# A nanobody against a Mesonia thioredoxin family protein

The binder covers a largely helical surface of a thioredoxin family protein from Mesonia. Two stretches of the target's sequence form most of this site, which mixes acidic side chains with hydrophobic and polar ones. The binder is a 112-residue nanobody (VHH). All structures and outcomes described here are computed predictions, and real binding may differ.

Target sequence: MNNLVMNKVLILLFFLYGLSADDSNLKKGIDFFKGDIEEAMDVAKKEDKLIFIEFYASWCGVCKKLKKETFKDKEVGDFYNKHFVNLKYNVEKEEGRYLAQQFNVRAYPALIYLTEDGKILGKFTGFKAPYPFIQQAKIFTSAR

Starting binder sequence: EVQLVESGGGLVQAGGSLRLSCVASGITISGRTMAWYRQPPGNERDWVATIGKYLIFYADSVKGRFTVSRDNAKNTLYLQMNSLEPEDTATYYCWDKKLDIWGQGTLVTVSS

Structure prediction before any mutation:
Amino acid sequence: MNNLVMNKVLILLFFLYGLSADDSNLKKGIDFFKGDIEEAMDVAKKEDKLIFIEFYASWCGVCKKLKKETFKDKEVGDFYNKHFVNLKYNVEKEEGRYLAQQFNVRAYPALIYLTEDGKILGKFTGFKAPYPFIQQAKIFTSAR
Amino acid sequence: EVQLVESGGGLVQAGGSLRLSCVASGITISGRTMAWYRQPPGNERDWVATIGKYLIFYADSVKGRFTVSRDNAKNTLYLQMNSLEPEDTATYYCWDKKLDIWGQGTLVTVSS
């Protein structure tokens, strides 16, 4: 193989890697849905997914730890993005406050799993490291 | 132009009932997330109830007394208010979440 062939292989690999690089900025951990819970339910029905919701407050240190560690974990993101439409709500804001009331949220972070019709499958509170957090979700995805 | 127009407010004795209407024009309300808010005299605007495609929510202070509903054929959102209390005195507003538009409000006064 001459240097010209090796250069073409490197250029091709760089081109493919370059295209993936733009998408790699979107692959860290959980992708949180930009719409509201009603829109999330539409997507969940269409894509045959469940719904995951975190309720948090800005003053909650445990919530900050989840945000920085568990929710950023690659395996957590891969699993949750595949099986759930993922939502988060700040309970200090109006919508987060009334949704937290509706789901009887008493402590933060609250980690809530719903069917695509909004029925509660499970409620948890507190910190979970990546592996236990994935195992917690599997309680609900394995029954499908 | 999209407009929301509330009506049905007025003076009512405590324990009484009123039904508020919010007639929409320029949009079809079926399946939309819409809400009722109220602003008591001299206070901030408070959330009352939300109706969406799938879910209906109420503030704790009105649960069991107020019912939100809509009539898609009339393009109208309703708030049925029962067992009214003086603390329910406020201007009531209809709101569309997607467009972030408000009606002009309708005044409800509950006398003791």

Residues are numbered sequentially along each chain, without an antibody numbering scheme. In the starting model, the binder's CDR2 lies against the target's Ile37 to Lys45 stretch and reaches Tyr98, Leu99 and Gln102. CDR3 meets the target's Asp36 and Glu95, while the framework touches Glu94, Tyr98 and Gln101. Each mutant carries one swap and is compared with the current lead, initially the starting binder.

## CDR2 and CDR3 at the acidic face

The binder with L55N should bind the target far less avidly than the current lead. In CDR2, Leu55 packs against the target's Ile37 and Met41, and its backbone hydrogen-bonds to Glu38. The mutant has no reliably modelled position on the target. Asparagine is close to leucine in size, but its polar amide probably suits these hydrophobic neighbours poorly.

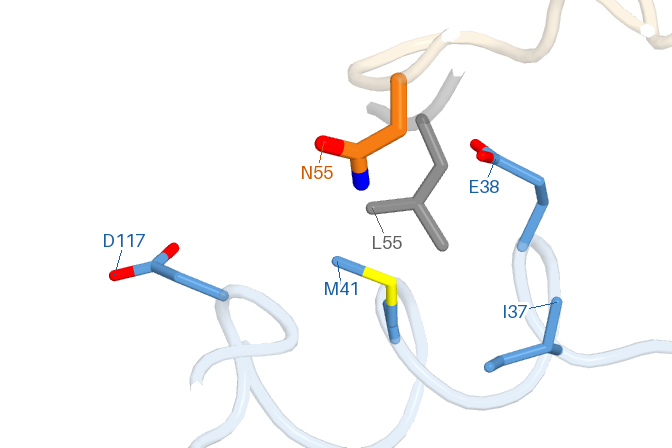
L55N laid onto the lead's pose near Ile37, Glu38 and Met41, with the old side chain gray, the new one orange and target residues blue. The close-ups each come from a single predicted structure, whose polar contacts are dashed; the text counts only contacts that most of the models share.

The next swap is K53R, and the predicted outcome for binding is a decline. Like the lysine it replaces, the binder's Arg53 forms a salt bridge with the target's Asp42 and a backbone hydrogen bond to Glu38. Elsewhere, the binder's Trp47 gains contact with the target's Gln101, while its Tyr54 loses contact with Lys45. The bulkier arginine may shift the loop, so that preserving the charge is not enough.

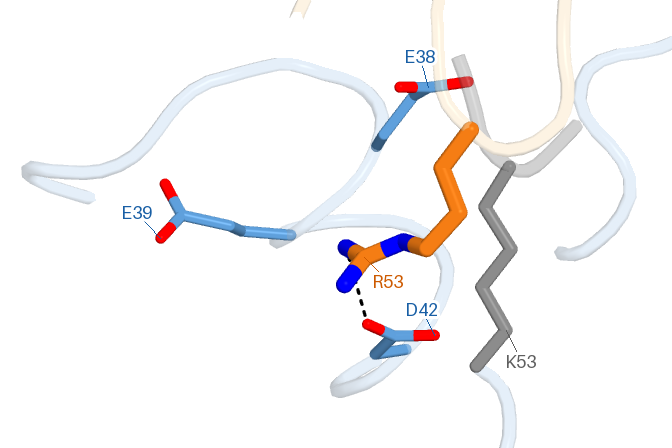
K53R beside the target's Glu38, Glu39 and Asp42.

Taken alone, Y54F is expected to bind much less tightly than the current lead. The binder's Tyr54 rests against the target's Glu38, Met41, Asp42 and Lys45, hydrogen-bonding to Asp42 and, through its backbone, to Glu38. With phenylalanine, the model cannot place the binder with confidence. Only the hydroxyl has been removed, which suggests that the bond to Asp42 matters greatly.

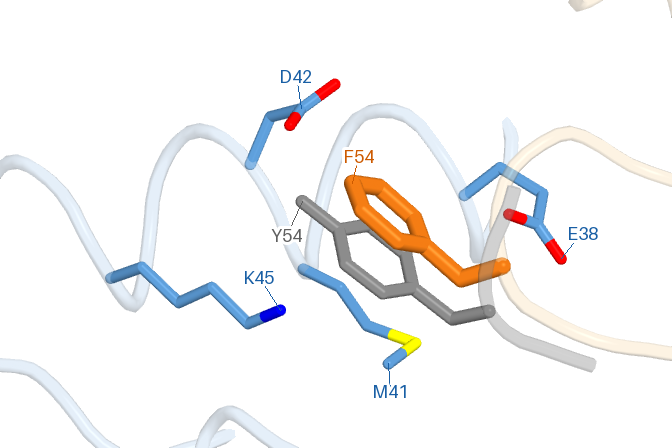
Y54F among the target's Glu38, Met41, Asp42 and Lys45.

The K97H mutant, set against the current lead, is predicted to be a far weaker binder. Lys97 in CDR3 lies against the target's Asp36 and forms salt bridges with both Asp36 and Glu95. No dependable complex emerges with histidine. Being shorter and mostly uncharged at neutral pH, it is probably unable to link the two carboxylates.

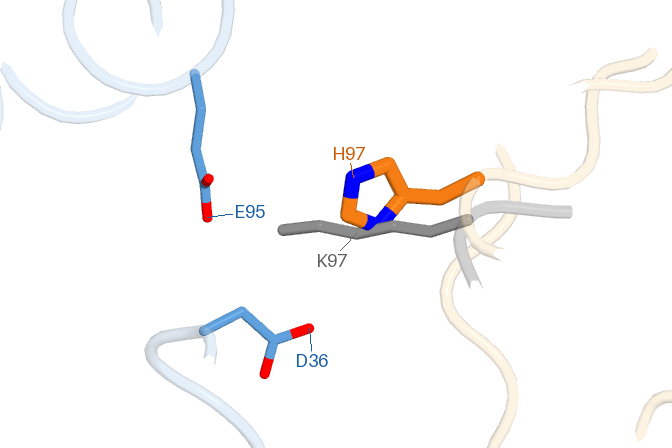
K97H near the target's Asp36 and Glu95.

With Y54D, the binder should engage the target far less avidly than the current lead. Aspartate removes the ring that covers the target's Met41 and Lys45, and the binding arrangement becomes uncertain. It would also bring a negative charge close to Glu38 and Asp42, so repulsion may add to the lost packing.

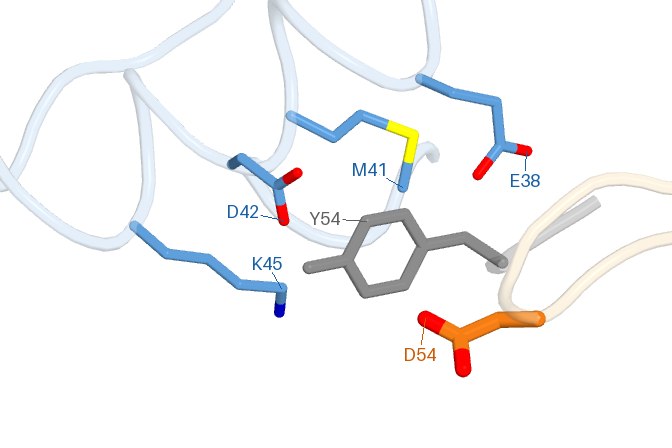
Y54D laid onto the lead's pose, with the target's Glu38, Met41, Asp42 and Lys45.

Another swap at this position, Y54W, gives a decline in predicted binding. The drop is smaller than with phenylalanine or aspartate, although this mutant also lacks a trustworthy placement. Tryptophan offers a broad ring and a hydrogen-bond donor, which might partly replace tyrosine's packing and its bond to the target's Asp42. The uncertain structure cannot confirm this.

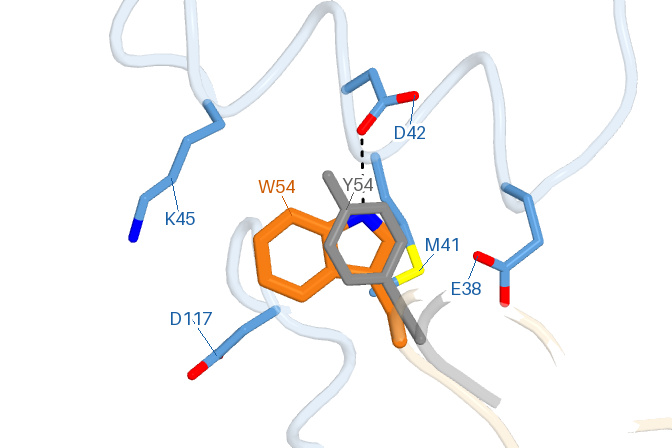
Y54W with the target's Glu38, Met41, Asp42, Lys45 and Asp117.

On its own, Y54H is likely, by prediction, to bind far less tightly than the current lead. The model settles on no clear complex. Histidine is also aromatic and able to donate a hydrogen bond, but its smaller ring may be unable to reach the target's Asp42 while covering Met41 and Lys45 as tyrosine does.

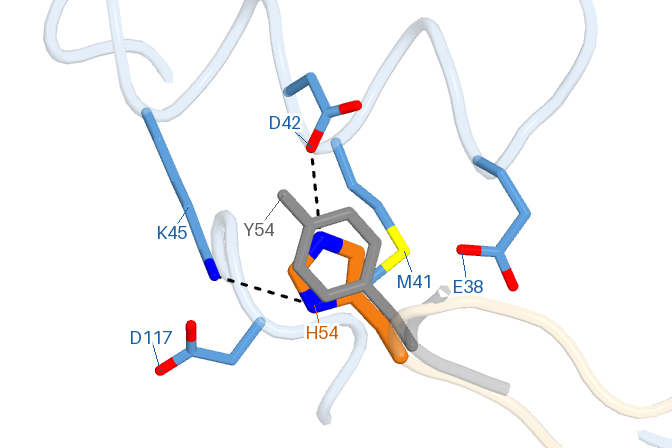
Y54H with the target's Glu38, Met41, Asp42, Lys45 and Asp117.

## CDR1 and the CDR2 contact patch

Compared with the current lead, the S30D mutant is predicted to be a roughly equivalent binder. Neither serine nor aspartate at this CDR1 position makes a consistent contact with the target, so the added charge probably lies too far away to matter. The swap is not carried forward.

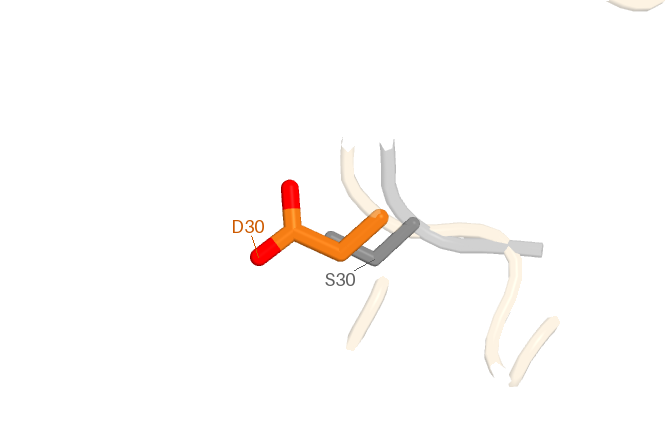
S30D, with no target residue close enough to be drawn.

The binder with Y54V should bind much less avidly than the current lead. Valine is short and branched, with neither a ring to spread over the target's helix nor a hydroxyl for Asp42, and the mutant cannot be positioned reliably. Together with the earlier swaps here, this suggests that the site needs tyrosine's combination of reach, flat surface and polar tip.

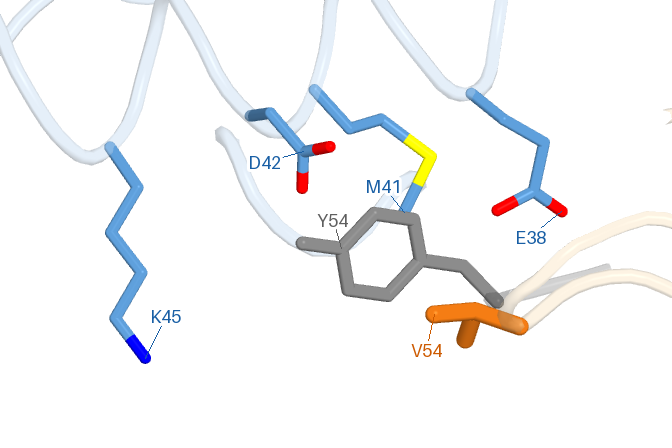
Y54V facing the target's Glu38, Met41, Asp42 and Lys45.

When the binder receives K53M, the computed outcome for binding is a steep decline. Methionine has much of lysine's length and flexibility but cannot form the salt bridge to the target's Asp42, and no convincing complex is obtained. Since arginine keeps that bridge and costs less, positive charge appears to be the main requirement, with lysine the better fit.

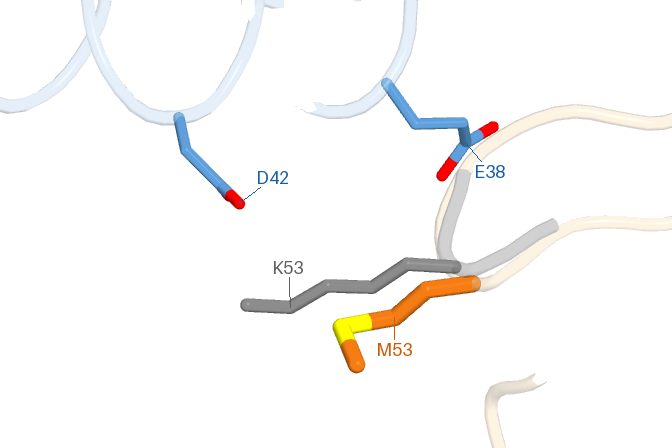
K53M beside the target's Glu38 and Asp42.

By itself, L55I is expected to bind far less tightly than the current lead. Leucine's packing on the target's Ile37 and Met41 gives way to an ill-defined complex, even though isoleucine is equally large and hydrophobic. Its branch lies nearer the backbone, which may spoil the packing or disturb the main-chain hydrogen bond to Glu38. Shape therefore seems to matter here as well as hydrophobicity.

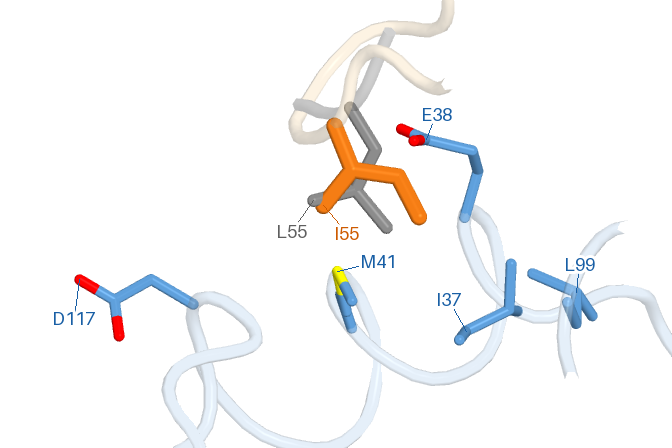
L55I with the target's Ile37, Glu38, Met41, Leu99 and Asp117.

Set against the current lead, G52H is predicted to be a much weaker binder. The binder's Gly52 only grazes the target's Glu38, but it directly precedes three residues whose backbones hydrogen-bond to that glutamate. With histidine, the binder's placement is unresolved. A side chain here may crowd the target or alter the shape of CDR2.

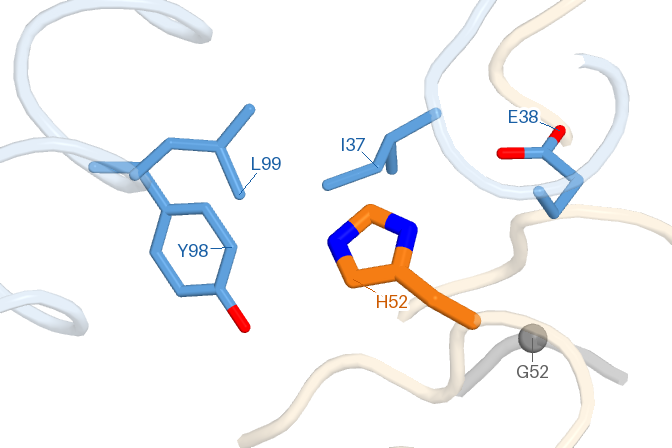
G52H near the target's Ile37, Glu38, Tyr98 and Leu99.

## CDR3 and the length of CDR2

The binder with K98E should bind the target more avidly than the current lead. Neither the old lysine nor the new glutamate at this CDR3 position touches the target consistently, so the contacts do not explain the gain. An indirect effect on the loop that presents the binder's Lys97 is one possibility. This mutant becomes the current lead, and subsequent mutants carry K98E.

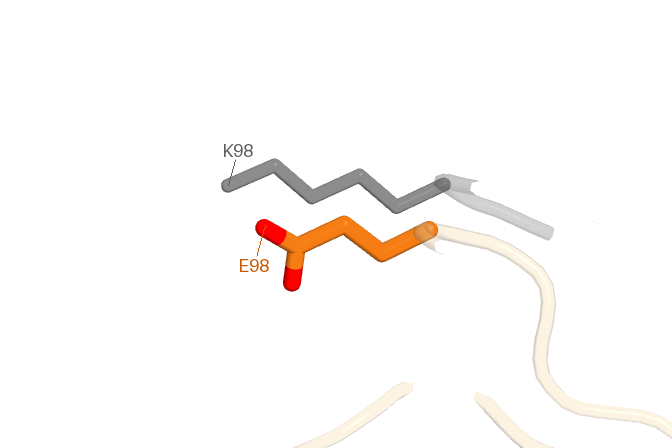
K98E, with no target residue near enough to be shown.

The swap G52S is made in the new lead, and the predicted result is a large decline in binding. Where glycine just brushes the target's Glu38, serine leaves the model without a credible complex. Serine is much smaller than histidine yet is also poorly tolerated. The position may therefore have almost no spare room, or may need a backbone conformation that glycine adopts most easily.

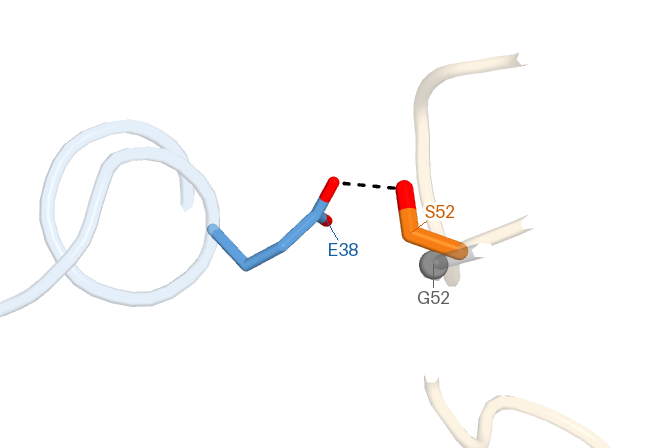
G52S next to the target's Glu38.

As a single swap, L55S is expected to bind much less tightly than the current lead. Serine is small and polar, and the mutant has no well-defined position on the target. It probably leaves uncovered the hydrophobic surface of the target's Ile37 and Met41 that leucine occupies.

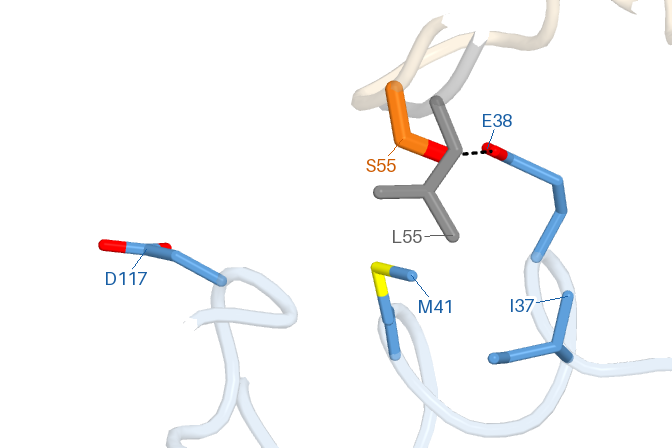
L55S with the target's Ile37, Glu38, Met41 and Asp117.

The L55R mutant, measured against the current lead in the same predictions, is a far weaker binder. Its placement is likewise unreliable. Although the site is acidic overall, leucine's packing partners are the target's nonpolar Ile37 and Met41, where a long, charged side chain is probably hard to accommodate. All the swaps at this position are consistent with a close fit to leucine.

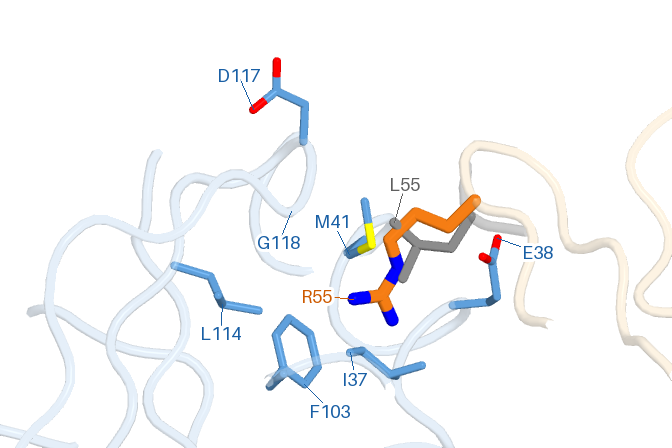
L55R laid onto the lead's pose, with nearby target residues including Ile37, Glu38, Met41 and Phe103.

With F57Y, the binder should bind more avidly than the current lead. In CDR2, Tyr57 packs against the target's Tyr98, Leu99 and Gln102, just as Phe57 does. In the framework, the binder's Lys63 gains a hydrogen bond to the backbone of the target's Gln101, while its Tyr37 loses both packing and a hydrogen bond with Glu94. The new hydroxyl has no identified bonding partner, so the benefit may come from a small change in how the binder sits. The swap is retained.

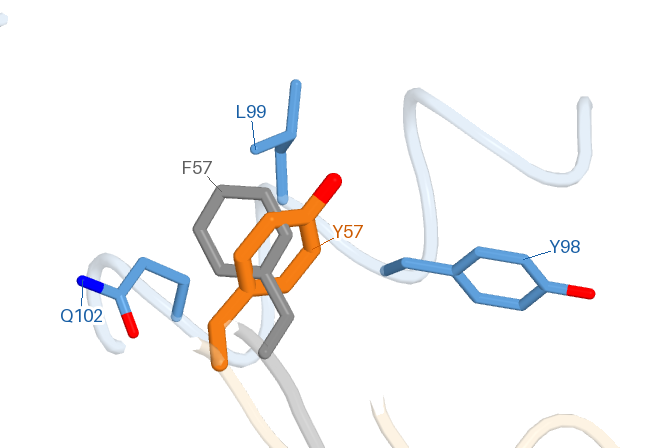
F57Y against the target's Tyr98, Leu99 and Gln102.

## The resulting complex

The best design overall combines K98E and F57Y. It is predicted to bind far better than the starting binder, and its interface is modelled with moderate confidence.

Final binder sequence: EVQLVESGGGLVQAGGSLRLSCVASGITISGRTMAWYRQPPGNERDWVATIGKYLIYYADSVKGRFTVSRDNAKNTLYLQMNSLEPEDTATYYCWDKELDIWGQGTLVTVSS

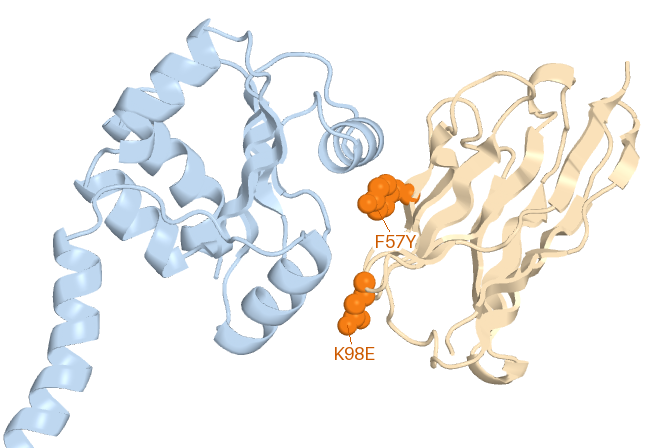
The whole final complex, with the target pale blue, the binder pale orange and the side chains changed by K98E and F57Y as orange spheres.

## What the target wants from a binder

The predictions favor a closely fitted CDR2 whose backbone hydrogen-bonds to the target's Glu38 from positions 53 to 55. The preferred binder residues are glycine at 52, lysine at 53 for the salt bridge to Asp42, and tyrosine at 54 to cover the helix and hydrogen-bond to Asp42. Leucine at 55 suits the target's Ile37 and Met41. In CDR3, lysine at 97 is favored for bridging the target's Asp36 and Glu95.

On the other helix, the predictions prefer tyrosine over phenylalanine at binder position 57, against the target's Tyr98, Leu99 and Gln102. The framework adds contacts whose importance is untested: the binder's Tyr37 and Trp47 pack on Tyr98, Asp60 meets Gln101 and Arg106, and Lys63 bonds to the Gln101 backbone. Outside the direct contacts, glutamate is favored over lysine at binder position 98, and position 30 accepts serine or aspartate.

The predictions argue against adding a side chain at binder position 52, removing the positive charge at 53 or 97, or replacing the residues at 54 and 55. Even close substitutes, such as K53R, Y54F and L55I, are expected to weaken binding.